# Substitutions in a minibinder against a Pseudomonadota HIT domain protein

The binder covers a surface of a HIT domain-containing protein from Pseudomonadota that comprises a short strand, an adjoining loop with acidic and hydrophobic residues, and a helix near the C-terminus. The 94-residue starting design meets this surface with its first two helices and the loop between them.

Target sequence: MMPYLQECVLCNADGGILIASTDRWRVIRALDQEGFPLTYRVVWNAHVAEFSDLSQDERHECMAAVAWVEQAMRRFLQPQKINLAAFGNMVPHLHWHLVARYPWDSRFPASPWAAPVRENAVERWEALLPQQQQLEQYLCDDVALAHGY

Starting binder sequence: SAAARAELRRALKQARQVLAAARKITEPATRRFYLRVLHVIFDNYYELADIDDEEADEILDRIEDFLDHDSEPLPDIFQAIEDEIDRLEREVNQ

All structures are computed, and the effect of each mutant is deduced from modelling of the interface, not from experiment. Every mutant is made from, and compared with, the best design so far, called the reference. Residues belong to the binder unless labelled as the target's.

## 1. I25->K + V40->E

I25->K + V40->E is predicted to impair binding severely. In the reference, loop residue I25 packs against target E34, and V40 in helix 2 grazes target Q133. Lysine could in principle pair with the glutamate, but the mutant has no reliable placement on the target, so the cause is unresolved.

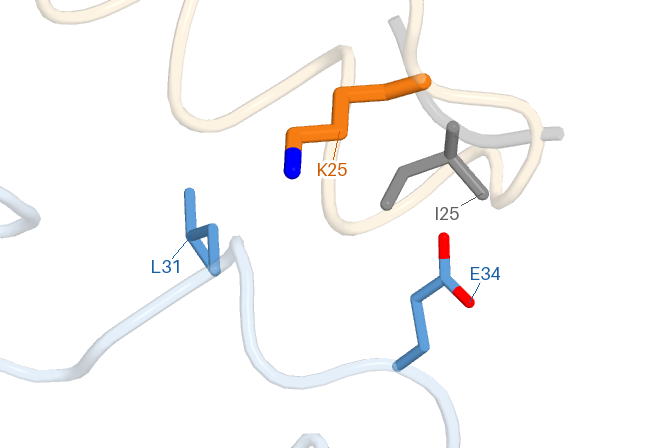
I25->K beside target L31 and E34, with the old side chain gray, the new one orange and target residues blue. In every panel, a dashed line is a polar contact in that particular model; the description keeps to bonds found in a majority of the models.

## 2. I25->Y + E27->F

With I25->Y + E27->F, predicted affinity is much lower and the binding mode is uncertain. Loop residue E27 normally hydrogen-bonds to target N120 and the backbone of target G35. Phenylalanine's side chain can do neither, and two aromatic rings may also crowd the loop.

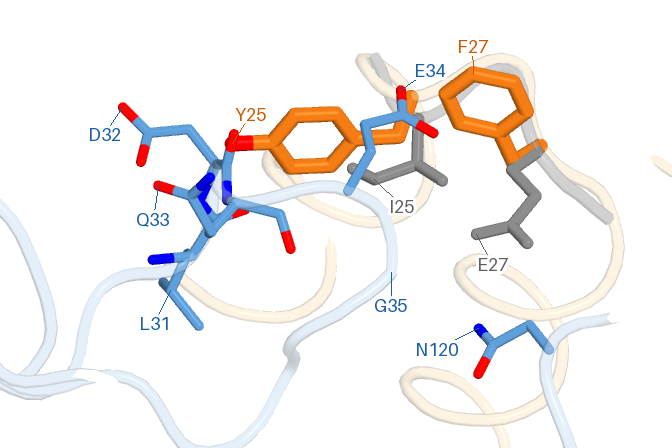
I25->Y + E27->F, overlaid on the reference pose, near target E34, G35 and N120.

## 3. E27->K + F33->Y

E27->K + F33->Y also lowers predicted affinity sharply. K27 turns a like-charge approach to target E34 into a salt bridge. In helix 2, Y33 keeps the phenylalanine's packing on target P37, W125, E126 and L129 and adds a hydrogen bond to target Q132. However, position 27 loses its hydrogen bonds, and I25 and T26 release target E34. These losses in the loop probably outweigh the gains.

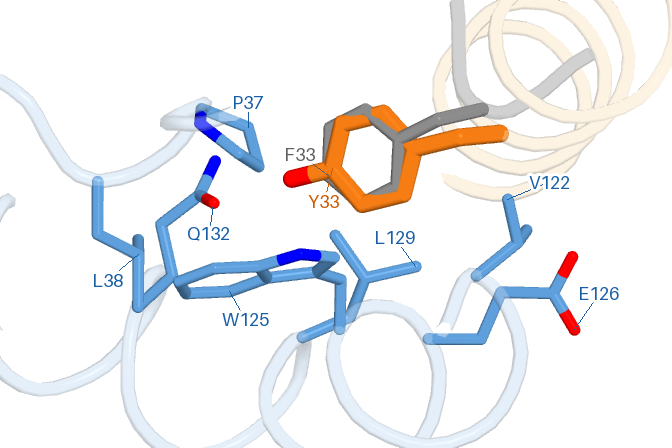
F33->Y among target P37, W125, E126, L129 and Q132.

## 4. E27->L + V40->A

Predicted binding is far weaker for E27->L + V40->A, and no dependable complex emerges. Leucine removes the carboxylate facing target G35 and N120, while alanine shortens a side chain with only marginal contact. The polar loss is the likelier cause, although it is not tested alone.

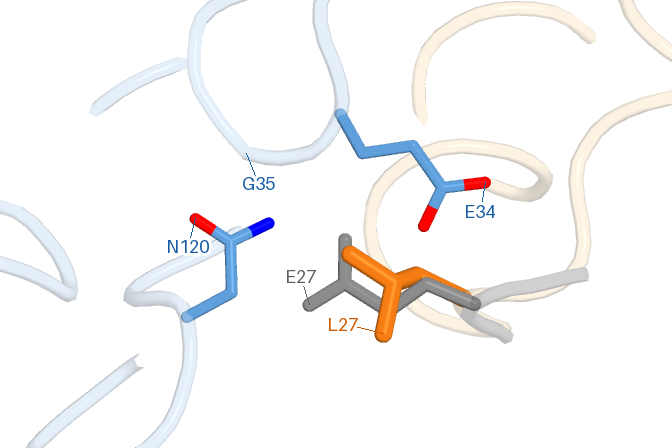
E27->L near target E34, G35 and N120.

## 5. T26->N + F33->E + Y34->E + R36->L

T26->N + F33->E + Y34->E + R36->L is predicted to impair binding greatly, leaving the pose undefined. The original side chains hydrogen-bond to target E34 (T26), cover the patch around target W125 (F33), and rest on target L31 (Y34) and E126 (R36). Exchanging two aromatic rings for carboxylates plausibly puts charge against hydrophobic surface.

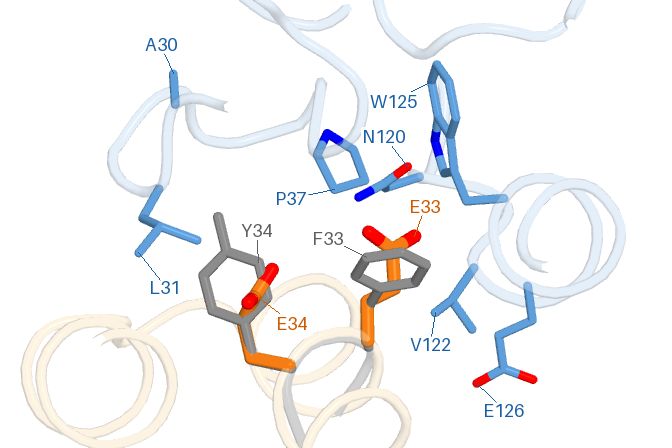
F33->E + Y34->E, overlaid on the reference pose, near target L31, P37 and W125.

## 6. V18->I + F33->K + R36->N + N44->R

For V18->I + F33->K + R36->N + N44->R, predicted affinity falls steeply, with no credible docking. V18 in helix 1 only brushes target I17 and L31, as N44 in helix 2 does target Q133. The more substantial losses are probably the F33 ring and the long R36 side chain, both of which lie against the target helix.

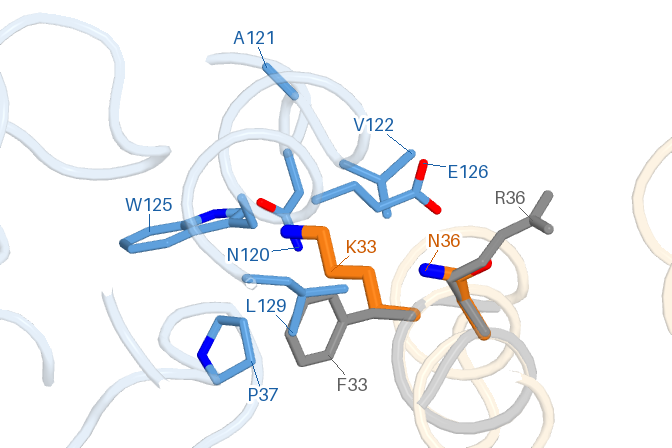
F33->K + R36->N, overlaid on the reference pose, near target P37, W125, E126 and L129.

## 7. I25->M + T26->K

I25->M + T26->K is predicted to improve binding, and this mutant becomes the reference. M25 packs on target D32 as well as E34, perhaps because an unbranched, flexible chain follows the target loop more closely. K26 keeps the backbone hydrogen bond to target E34 but loses the one made by the threonine side chain. Its positive charge may suit this acidic region, although no salt bridge appears.

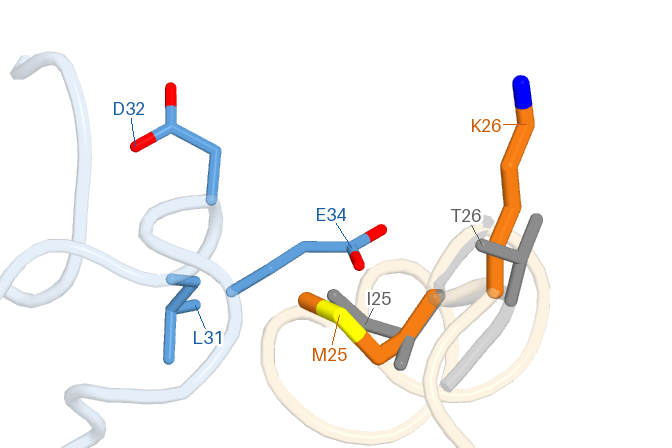
I25->M + T26->K beside target L31, D32 and E34.

## 8. E27->R + A29->Q + F33->A + Y34->R

Predicted affinity is far lower with E27->R + A29->Q + F33->A + Y34->R, and the binder cannot be placed with confidence. The substitutions reverse the charge at position 27, enlarge the helix 2 residue lying on target N120, and remove the rings that cover target W125 and L31. Any of these could contribute.

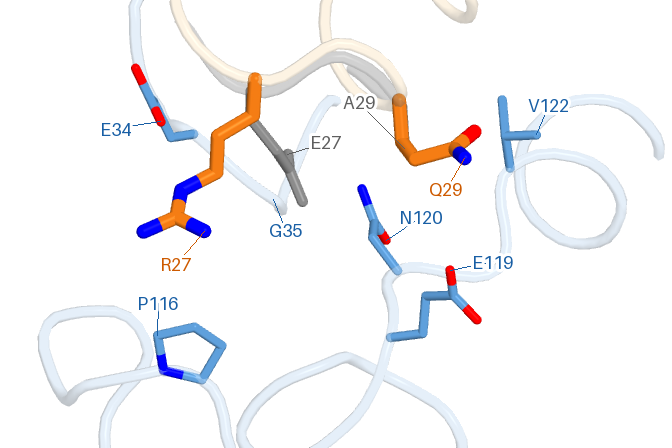
E27->R + A29->Q, overlaid on the reference pose, near target E34, G35, N120 and V122.

## 9. E27->L + R32->L

E27->L + R32->L brings a large drop in predicted affinity and an indeterminate pose. R32 in helix 2 only skims target V122 and E126, though its charge complements the latter. Leucine at position 27 has now accompanied a large loss with two different partners, which points toward the missing hydrogen bonds to target G35 and N120.

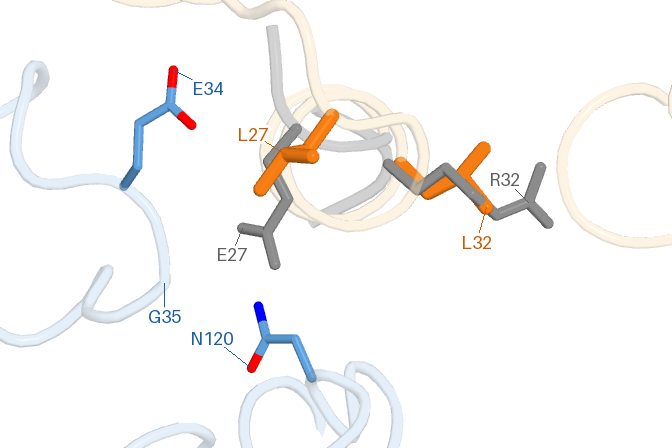
E27->L + R32->L, overlaid on the reference pose, with target E34, G35 and N120.

## 10. E27->D + V37->E

E27->D + V37->E is predicted to improve binding greatly, and both substitutions enter the reference. The shorter D27 keeps the hydrogen bond to target N120 and bonds through its backbone to target E34. It gives up the bond to target G35 but avoids the close like-charge approach to target E34. In helix 2, where valine hardly reaches target L129, E37 packs on it and forms a salt bridge with target R29.

Nearby, R32 settles against target V122 and E126, and T30 trades its hydrogen bond to target N120 for packing on target P37. Better charge matching at both sites is a reasonable explanation, but their shares cannot be separated.

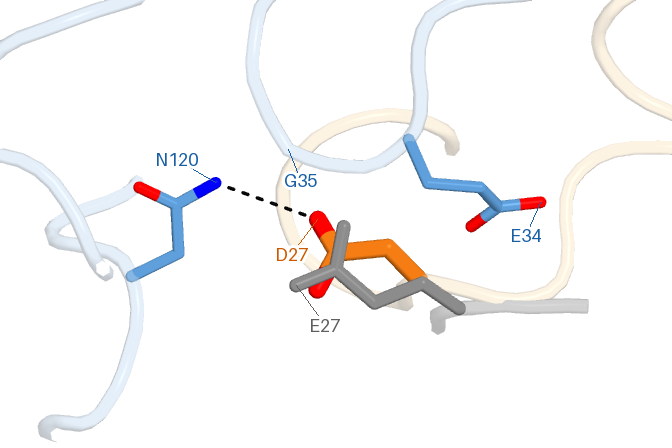
E27->D near target E34, G35 and N120.

## 11. Q17->W + D27->S + R32->N + E37->T

With Q17->W + D27->S + R32->N + E37->T, predicted binding is much weaker and no trustworthy pose remains. In helix 1, Q17 hydrogen-bonds to the backbone of target G16 and packs on target I17, a site that tryptophan may overfill. The other substitutions remove the loop carboxylate and the salt bridges from R32 to target E126 and from E37 to target R29.

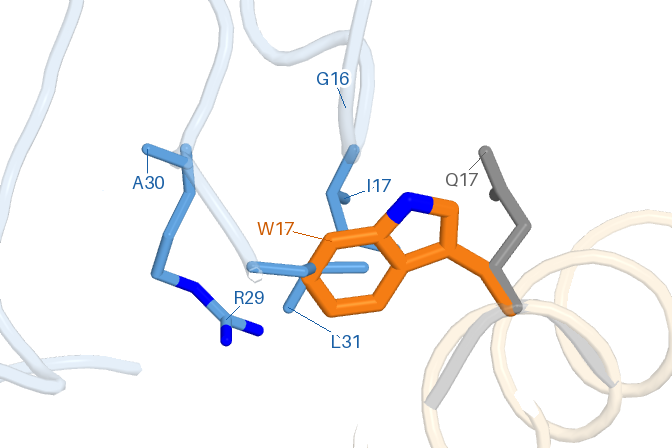
Q17->W, overlaid on the reference pose, near target G16, I17 and L31.

## 12. K26->L + R36->K

K26->L + R36->K leaves predicted affinity essentially unchanged, and the reference stays. L26 preserves the backbone hydrogen bond to target E34 and adds packing there. K36 still lies on target E126 and L129 but lacks the arginine's salt bridge to target E126. Either both changes are tolerated or their effects cancel.

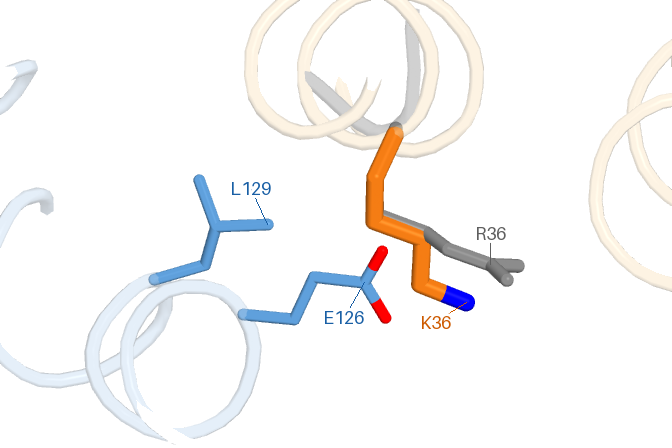
R36->K beside target E126 and L129.

## 13. R36->Q + E37->L

R36->Q + E37->L is predicted to impair binding heavily, and the complex becomes poorly defined. Neutral side chains cannot make the salt bridges to target E126 and R29. Since mutant 12 loses the first bridge at no net cost, the loss of E37 is the stronger suspect, though the positive charge at position 36 may also matter.

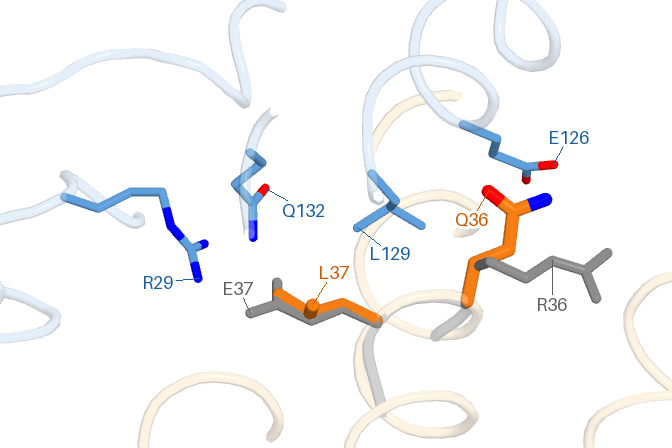
R36->Q + E37->L, overlaid on the reference pose, near target R29, E126 and L129.

## 14. Q14->W + A29->K

Predicted affinity is lower for Q14->W + A29->K. W14 in helix 1 packs on target I17, as glutamine does. K29 keeps the alanine's contacts with target N120 and V122, adding a salt bridge to target E119 and a hydrogen bond to the backbone of target N120.

D27 gains packing on target E34, and T30 and E37 gain hydrogen bonds to target N120 and Q132, respectively. Meanwhile, K26 and D27 lose their backbone bonds to target E34, and T30 leaves target P37. This mixed exchange does not clearly explain the decline.

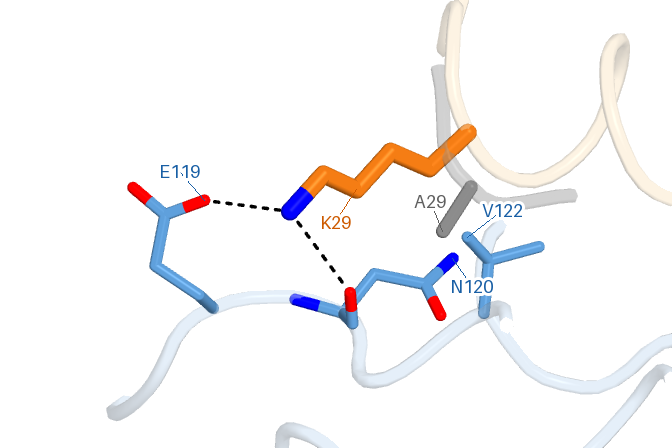
A29->K near target E119, N120 and V122.

## 15. D27->Y + R32->W + F33->S + E37->Q

D27->Y + R32->W + F33->S + E37->Q sharply reduces predicted affinity and yields no convincing pose. Bulky rings replace the charged residues facing target N120 and E126, serine uncovers the patch around target W125, and glutamine lacks the charge to pair with target R29. The damage is probably cumulative.

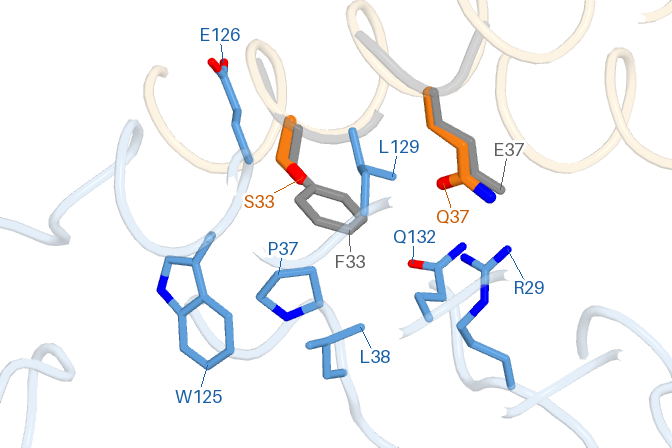
F33->S + E37->Q, overlaid on the reference pose, near target R29, P37, W125 and L129.

## 16. E7->K + Q14->I + A29->G + I63->L

E7->K + Q14->I + A29->G + I63->L raises predicted affinity, and all four substitutions are kept. Positions 7 (helix 1) and 63 (helix 3) make no persistent target contact before or after. I14 offers target I17 a hydrophobic partner in place of glutamine, while G29 largely withdraws from target N120 and V122. R10 gains a hydrogen bond to the backbone of target L18.

K26, D27 and T30 rearrange as in mutant 14, so that shift cannot explain the opposite outcomes. Smaller side chains at positions 14 and 29 may fit better than tryptophan and lysine, but no substitution is isolated.

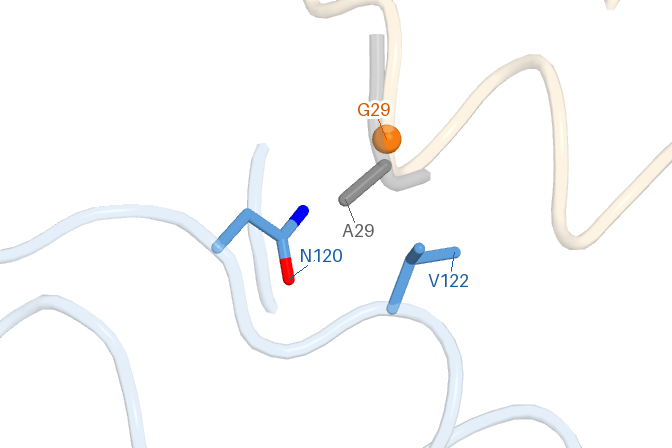
A29->G beside target N120 and V122.

## Final design

Mutant 16 is the best design overall, with much higher predicted affinity than the start and a confidently modelled interface. It carries E7->K + Q14->I + I25->M + T26->K + E27->D + A29->G + V37->E + I63->L.

Final binder sequence: SAAARAKLRRALKIARQVLAAARKMKDPGTRRFYLRELHVIFDNYYELADIDDEEADEILDRLEDFLDHDSEPLPDIFQAIEDEIDRLEREVNQ

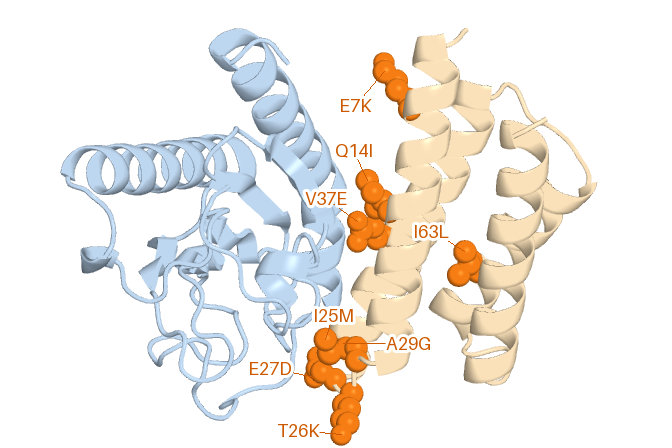
The final complex, with the target pale blue, the binder pale orange and side chains that differ from the start as orange spheres.

## What the target asks of a binder

Because every mutant combines substitutions, preferences at single positions are inferences. On the target helix, the predictions favor phenylalanine at position 33 against target W125, L129 and neighboring P37. Around it, they favor glutamate at 37 for target R29, arginine at 32 for target E126, and a long basic side chain at 36.

Along the target loop, the favored residues are a flexible methionine at 25, a short carboxylate at 27 that reaches target N120, and tyrosine at 34 on target L31. T30 bonds to target G35 and N120, position 26 appears to accept lysine or leucine, and position 29 seems best kept small. Near the target strand, the best model uses R10, I14 and Q17 to combine bonds to the target backbone with packing on target I17.

The predictions disfavor combinations that remove the carboxylate at 27, replace the rings at 33 and 34 with small or charged residues, or break the pairing of E37 with target R29. They also caution against adding a salt bridge at the expense of the loop's existing contacts.